Student: The target is D-aminoacyl-tRNA deacylase from Chloroflexota.

Target sequence: MKALIQRVSSGSVEVDKKIVGSINKGLVIFIGITHNDSEKEINYLTNKILNLRIFGDENTDNFEKSVLDNQGELLIISQFTLYGDTKKGRRPSFVNSAKSDYAYQIYNKFVEKLREEQIKVETGIFGAKMTVNIVNEGPVTLILDSN

Starting minibinder: QPLLKNVDEKIVVTNDRPTLTLLIDREAGKIEVTVQWRGEEPRTLVTPASKFAEARDYLEARR

A model of the two together, with the target as the first chain:
Amino acid sequence: MKALIQRVSSGSVEVDKKIVGSINKGLVIFIGITHNDSEKEINYLTNKILNLRIFGDENTDNFEKSVLDNQGELLIISQFTLYGDTKKGRRPSFVNSAKSDYAYQIYNKFVEKLREEQIKVETGIFGAKMTVNIVNEGPVTLILDSN
Amino acid sequence: QPLLKNVDEKIVVTNDRPTLTLLIDREAGKIEVTVQWRGEEPRTLVTPASKFAEARDYLEARR
């Protein structure tokens, strides 16, 4: 399971020109799911995301706050292109991406796990045509891999 | 007009950098990458998703 994490001052997702998820300061998280992902990978990434210390004074080396400590918000977007692996000198391959019905189950469990915390969790619509608007803060961009 | 025939997802990224717009065809595994500096014409190319970082760096290097 992979997560691309973007620190934002705001973010939103639209489907059919309607906003279906919107956050203020926090993280936009693009989540990619592979066919071997399970509750172990969900727990690893959700705990890592919630506890990463990437908030604080931008002009210091002193990132002391997690998104939880900072009362930030989360926007979760399904993104299967994170598994667009190219194995040295080869065409991109999506064989490592989970099938959509399994990916949807893992995605929902991932979101439910985050919602167990006292934090606002917004989402897109899985499999829908989405427009994601991101206002960067920082920029702080991280890729987390549970493998 | 997008260069890709099928767009499943659009991502727009702003603030203190060139505006980055991504149009994604999930089934084809392709991304149309557009970079636009303020007051300049947008610059666009289509890339396999695996080469996104290289494509973004190429487009941004004209700054």
């Amino acid at each position: 399971m992979k997560a691309l994490i973007q620190r934002v001052s705001s973010g939103s997702v639209e489907v059919d020109k309607k906003i279906v998820g919107s956050i203020n300061k926090g993280l936009v998280i693009f989540i990619g799911i592979t066919h071997n992902d399970s509750e172990k990978e969900i727990n690893y990434l959700t705990n890592k995301i919630l506890n990463l210390r990437i908030f604080g004074d931008e002009n210091t080396d002193n990132f002391e706050k997690s998104v939880l400590d900072n009362q930030g918000e989360l926007l979760i977007i399904s993104q299967f292109t994170l598994y667009g692996d190219t194995k040295k000198g080869r065409r991109p391959s999506f064989v490592n991406s989970a099938k959509s019905d399994y990916a949807y189950q893992i995605y929902n469990k991932f979101v439910e796990k985050l919602r167990e915390e006292q934090i606002k969790v917004e989402t897109g619509i899985f499999g829908a045509k989405m427009t994601v608007n991101i206002v960067n803060e920082g920029p702080v961009t991280l890729i987390l891999d549970s493998n | 007009q997008p260069l890709l025939k099928n767009v499943d997802e659009k991502i727009v990224v702003t603030n203190d950098r060139p505006t980055l717009t991504l149009l994604i065809d999930r089934e084809a595994g392709k991304i149309e990458v557009t970079v636009q500096w303020r007051g300049e014409e947008p610059r666009t190319l289509v890339t396999p998703a695996s080469k996104f970082a290289e494509a973004r760096d190429y487009l941004e290097a004209r700054r």

Tutor: Every structure and outcome here is a computed prediction, not a laboratory measurement.

Student: What is the verdict on the binder substitutions Arg26 to Met and Ala49 to Leu?

Tutor: Detrimental, by prediction. Binder Arg26 reaches from a loop to hydrogen bond with the backbone of target Ala128, while loop residue Ala49 has no steady contact. Methionine's side chain cannot donate that bond, and the variant has no reliable placement, but either substitution could be responsible.

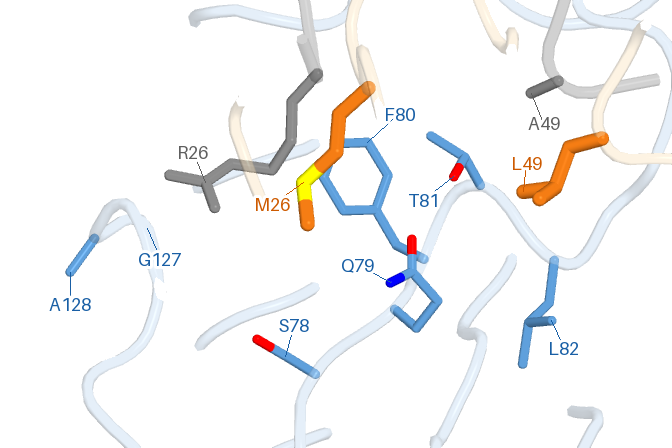
Arg26 to Met and Ala49 to Leu near target Thr81 and Ala128, with old side chains gray, new ones orange and target residues blue. Throughout, dashed lines are the polar contacts of just the one model drawn; a bond that most other predictions lack is treated as absent in the text.

Student: Should I expect Glu27 to Gln with Ala49 to Val to boost binding?

Tutor: No, expect a steep decline. Neither loop residue steadily touches the target in the starting design, so the contacts do not explain why the binder's position becomes uncertain.

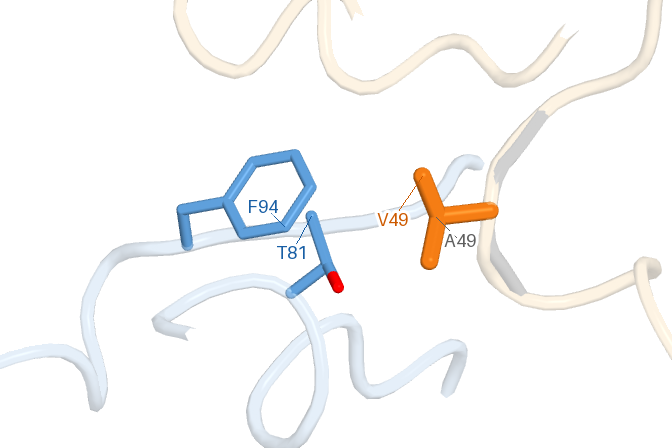
Ala49 to Val, overlaid on the earlier pose, near target Thr81 and Phe94.

Student: Is Asp8 to Asn with Arg26 to Lys worth synthesizing for tighter binding?

Tutor: No, it is predicted to bind far worse, with no dependable pose. Asp8, in the binder's first strand, pairs backbone to backbone with target Met130. Asparagine could do likewise, so the shorter reach of lysine is a suspect, though unproven.

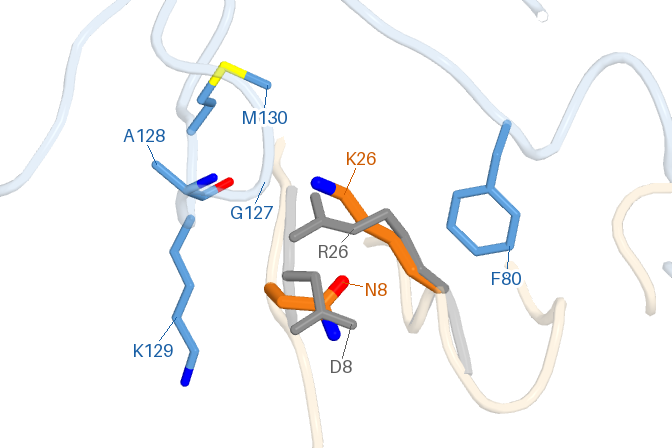
Asp8 to Asn and Arg26 to Lys, overlaid on the earlier pose, near target Ala128 and Met130.

Student: If Arg26 to Val alone were adopted, would it be worth keeping?

Tutor: No, predicted binding falls sharply. Valine cannot replace the hydrogen bond to target Ala128, and no clear pose emerges. This suggests that arginine helps anchor the starting design.

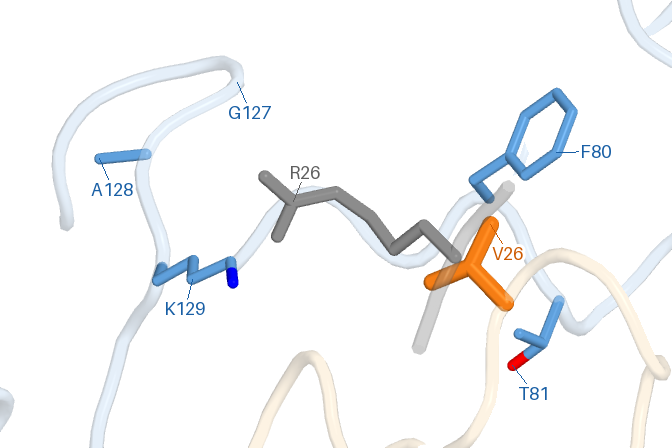
Arg26 to Val near target Phe80 and Ala128.

Student: Is the Glu9 to Arg variant predicted to bind more strongly?

Tutor: No, it appears to bind far more weakly. Binder Glu9, on the first strand, hydrogen bonds to target Gln79 and rests against Met130. With arginine the binder cannot be placed confidently, perhaps because a long, positive side chain suits this partly nonpolar site poorly.

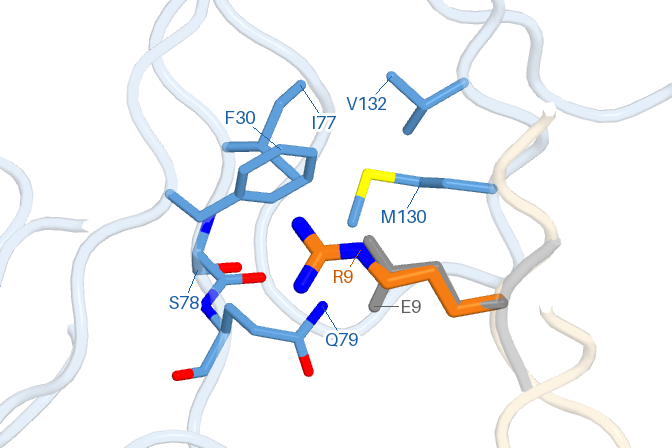
Glu9 to Arg, overlaid on the earlier pose, near target Gln79 and Met130.

Student: Would Glu9 to Met be a gain or a loss for binding?

Tutor: A predicted gain, making this the current lead. Methionine trades the hydrogen bond for packing against target Ile77 and Gln79, and binder Arg26 gains a bond to the backbone of target Ser78. A flexible, uncharged side chain is probably easier to bury here.

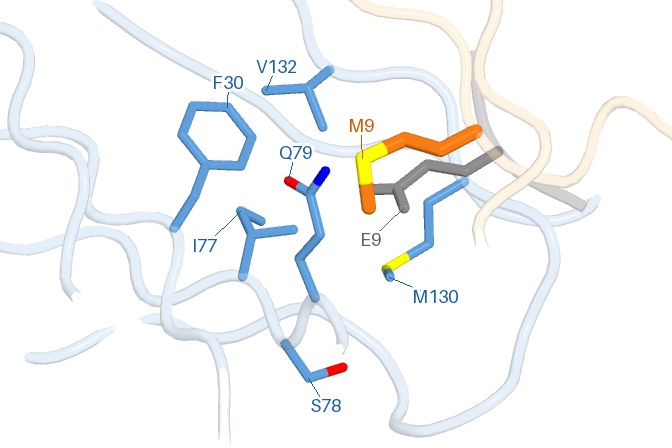
Glu9 to Met near target Ile77, Ser78 and Gln79.

Student: What is the verdict on Val7 to Asp with Thr14 to Phe?

Tutor: Strongly detrimental in the model, which leaves the pose unresolved. Binder Val7, in a loop, only grazes target Lys129. Binder Thr14 pairs with target Ile134 and Asn136, and its hydroxyl bonds to the Ile134 backbone. Swapping that hydroxyl for a bulky ring may disturb the pairing, though the new charge could also matter.

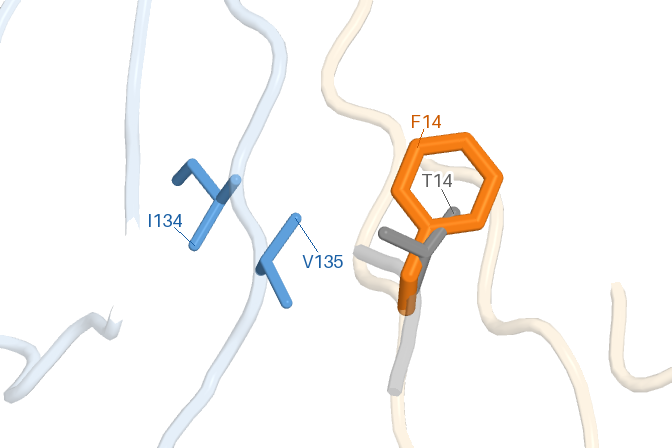
Thr14 to Phe near target Ile134 and Val135.

Student: Should I expect Asp16 to Pro to boost binding?

Tutor: No, expect a decline. Proline touches target Asn136, where the loop's aspartate has no stable contact, so contacts alone do not explain this round. Its rigid backbone may strain the loop.

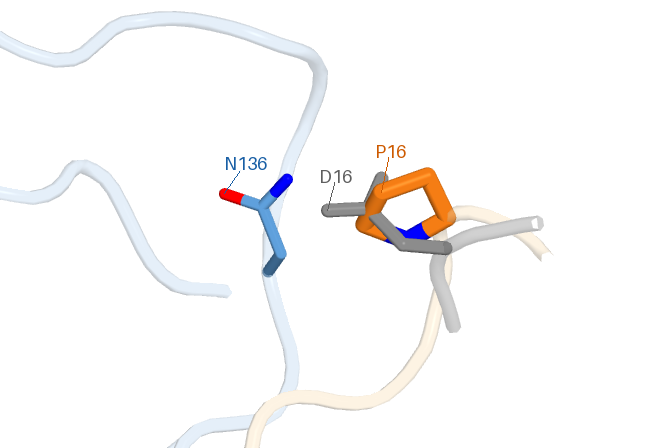
Asp16 to Pro near target Asn136.

Student: Is Met9 to Val with Glu32 to Gln worth synthesizing?

Tutor: No, it is expected to bind worse. Valine gives up the packing on target Ile77 and Gln79 and merely brushes Met130 and Val132. Binder Arg26 loses its bond to target Ser78, although binder Ala49 meets target Thr81. Position 32, on the third strand, stays out of contact, so valine is the likelier cause.

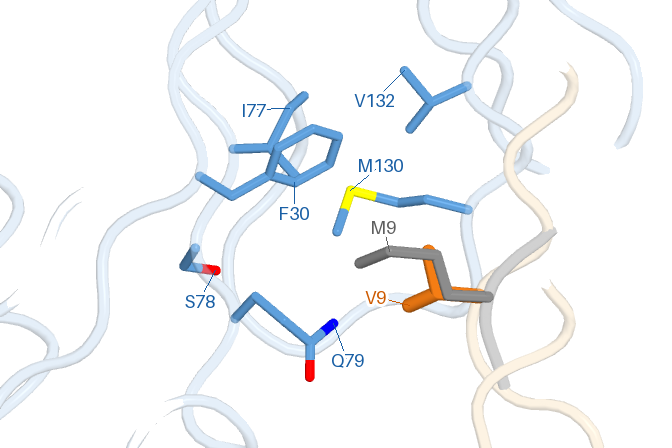
Met9 to Val near target Ile77, Met130 and Val132.

Student: Would Val12 to Gln with Arg26 to Thr be worth keeping?

Tutor: No, modelled binding declines greatly, and the placement is uncertain. In the current lead, Val12 pairs with target Val132 and Ile134, while binder Arg26 bonds to the backbones of target Ser78 and Ala128 and lies against Gln79. Threonine is probably too short for that, but glutamine may contribute to the loss.

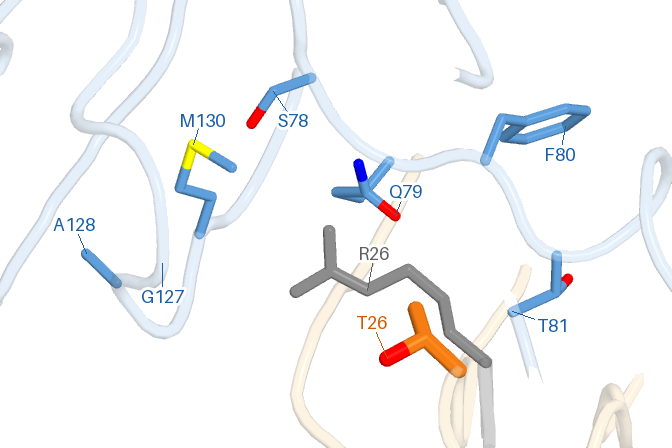
Arg26 to Thr near target Ser78, Gln79 and Ala128.

Student: Is Val12 to Thr with Glu27 to Gln predicted to bind more strongly?

Tutor: No, it appears weaker. Threonine keeps the backbone bonds to target Val132 and Ile134, and binder position 27 loses only a faint touch on target Pro92. These small differences leave the decline unexplained.

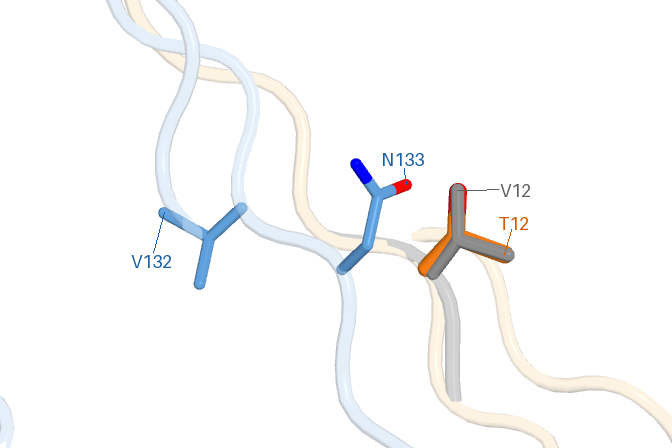
Val12 to Thr near target Val132 and Asn133.

Student: Would Pro18 to Tyr with Leu22 to Ile be a gain or a loss?

Tutor: A computed gain, and both join the current lead. Neither second-strand position has a steady contact beforehand. Now Tyr18 hydrogen bonds to target Asn136, while Ile22 remains off the interface. The binder also shifts: its Met9 meets target Val132, its Asn15 bonds to target Asn136, and its Ala49 reaches target Thr81, while its Arg26 loses both backbone bonds. The benefit may come from this new seating as a whole.

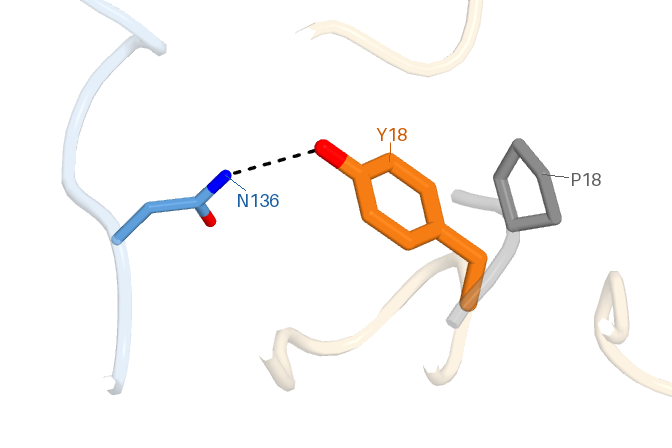
Pro18 to Tyr near target Asn136.

Student: What is the verdict on Arg56 to Phe?

Tutor: Beneficial in the prediction, so it carries forward. Arg56, on the binder's helix, lies against target Thr141 and bonds to its backbone. Phenylalanine instead settles against target Leu4, Gln6 and Phe30, a largely nonpolar patch that plausibly favors an aromatic ring. Binder Ile11 gains contact with target Val132, while binder Met9 loses contact with target Phe30.

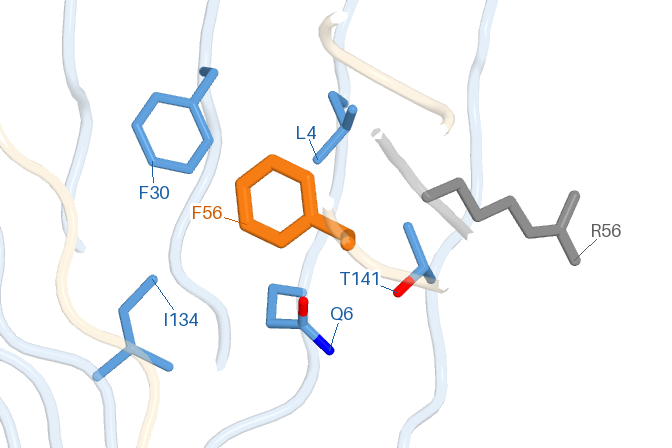
Arg56 to Phe near target Leu4, Gln6, Phe30 and Thr141.

Student: Should I expect a boost from Asn15 to Asp with Arg26 to Glu?

Tutor: No, expect little change, so the current lead stands. Binder loop position 15 loses its hydrogen bond to target Asn136, while binder Asn6 gains one to target Lys129, possibly compensating. Glutamate leans on target Phe80 just as arginine does. With its backbone bonds gone since the shift, arginine seems less important.

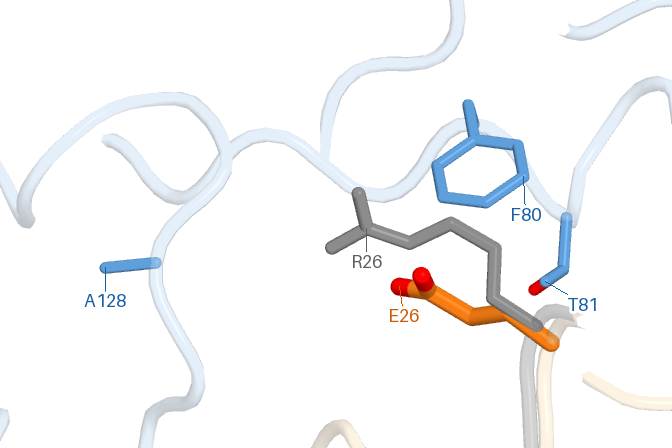
Arg26 to Glu near target Phe80.

Student: Is Tyr18 to Leu with Arg62 to Val worth synthesizing?

Tutor: Yes, predicted binding improves, and both enter the current lead. Leucine gives up the bond to target Asn136, and binder loop position 62 has no lasting contact either way. Elsewhere, binder Phe56 gains packing on target Thr141, and binder Leu59 on target Pro139. The effect looks indirect, and neither substitution can be credited alone.

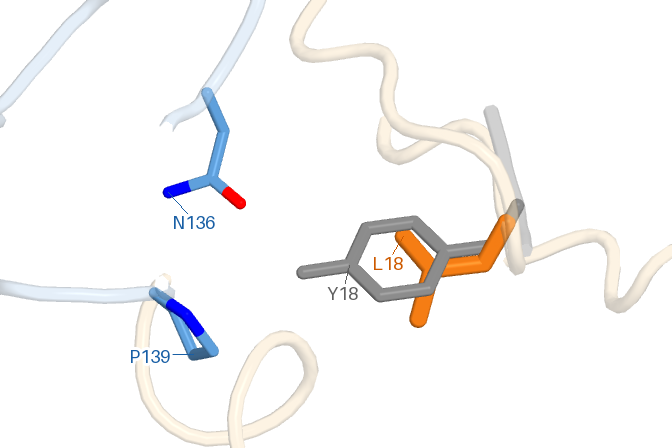
Tyr18 to Leu near target Asn136 and Pro139.

Student: If Met9 to Thr were adopted, would it be worth keeping?

Tutor: Not especially; predicted binding barely changes, and methionine stays. It packs against target Ile77, Met130 and Val132, whereas threonine only skims Gln79 and Met130. Binder Phe52 gains contact with target Thr81 as binder Ala53 leaves target Ile143. Perhaps the helix now carries enough of the interface to tolerate a smaller residue at 9.

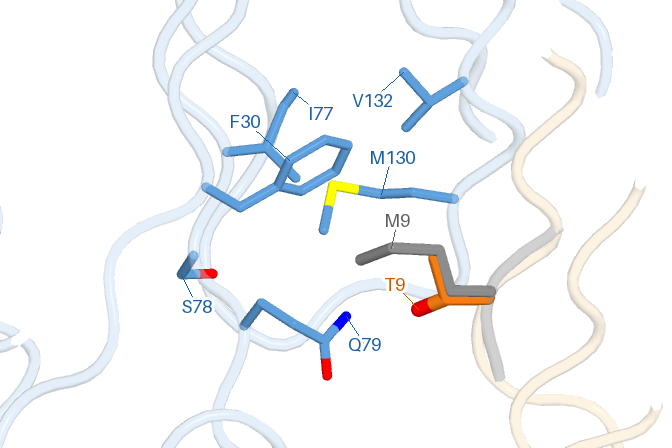
Met9 to Thr near target Ile77, Gln79 and Met130.

Student: Is Ala28 to Met with Gly29 to Leu predicted to bind more strongly?

Tutor: No, it appears comparable, so neither is kept. Binder loop position 28 loses a light touch on target Pro92. On the third strand, glycine grazes target Pro92 and Phe94, whereas leucine packs against Phe80 and Phe94. Binder Arg26 also bonds to the backbone of target Gly127. These gains may be offset as binder Met9 and Ala53 part from target Val132 and Ile143, respectively.

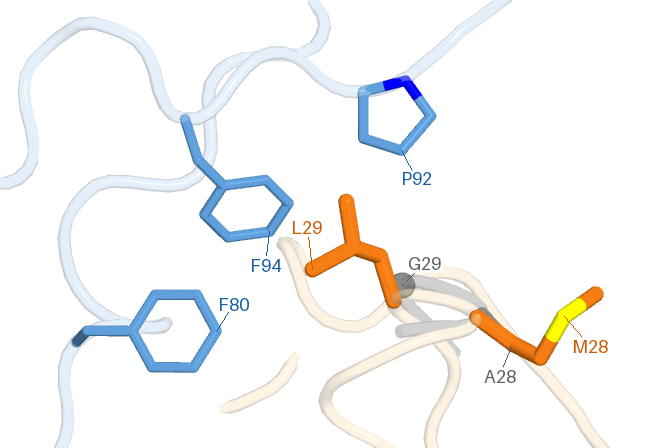
Ala28 to Met and Gly29 to Leu near target Phe80, Pro92 and Phe94.

Student: Which design comes out best overall?

Tutor: The one carrying Glu9 to Met, Pro18 to Leu, Leu22 to Ile, Arg56 to Phe and Arg62 to Val. It is predicted to bind far better than the start, with a confidently modelled interface.

Its sequence: QPLLKNVDMKIVVTNDRLTLTILIDREAGKIEVTVQWRGEEPRTLVTPASKFAEAFDYLEAVR

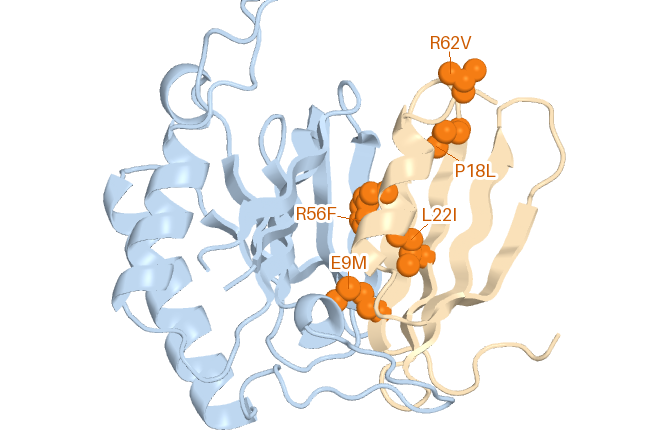
The final complex, with the target pale blue, the binder pale orange and side chains that differ from the start as orange spheres.

Student: So what does this target want from a binder?

Tutor: The predictions favor a paired strand with a helix packed alongside. Binder positions 8, 10, 12 and 14 make backbone bonds along target Met130, Val132, Ile134 and Asn136. Between them, binder Met9, Ile11 and Val13 supply nonpolar packing, and Asn15 adds a hydrogen bond just beyond.

On the helix, aromatic Phe52 and Phe56 cover target Leu4 and Phe30, though only Phe56 is supported by a substitution of its own. Binder Ala53 meets target Ile143, and binder Leu59 and Glu60 meet target Pro139.

The predictions argue against charge at binder position 9, proline at 16, and replacing Arg26 while it bonds to the target's backbone. Polar residues at 12, a bulky ring at 14 and larger residues at 49 also look unfavorable, but that evidence comes only from paired substitutions.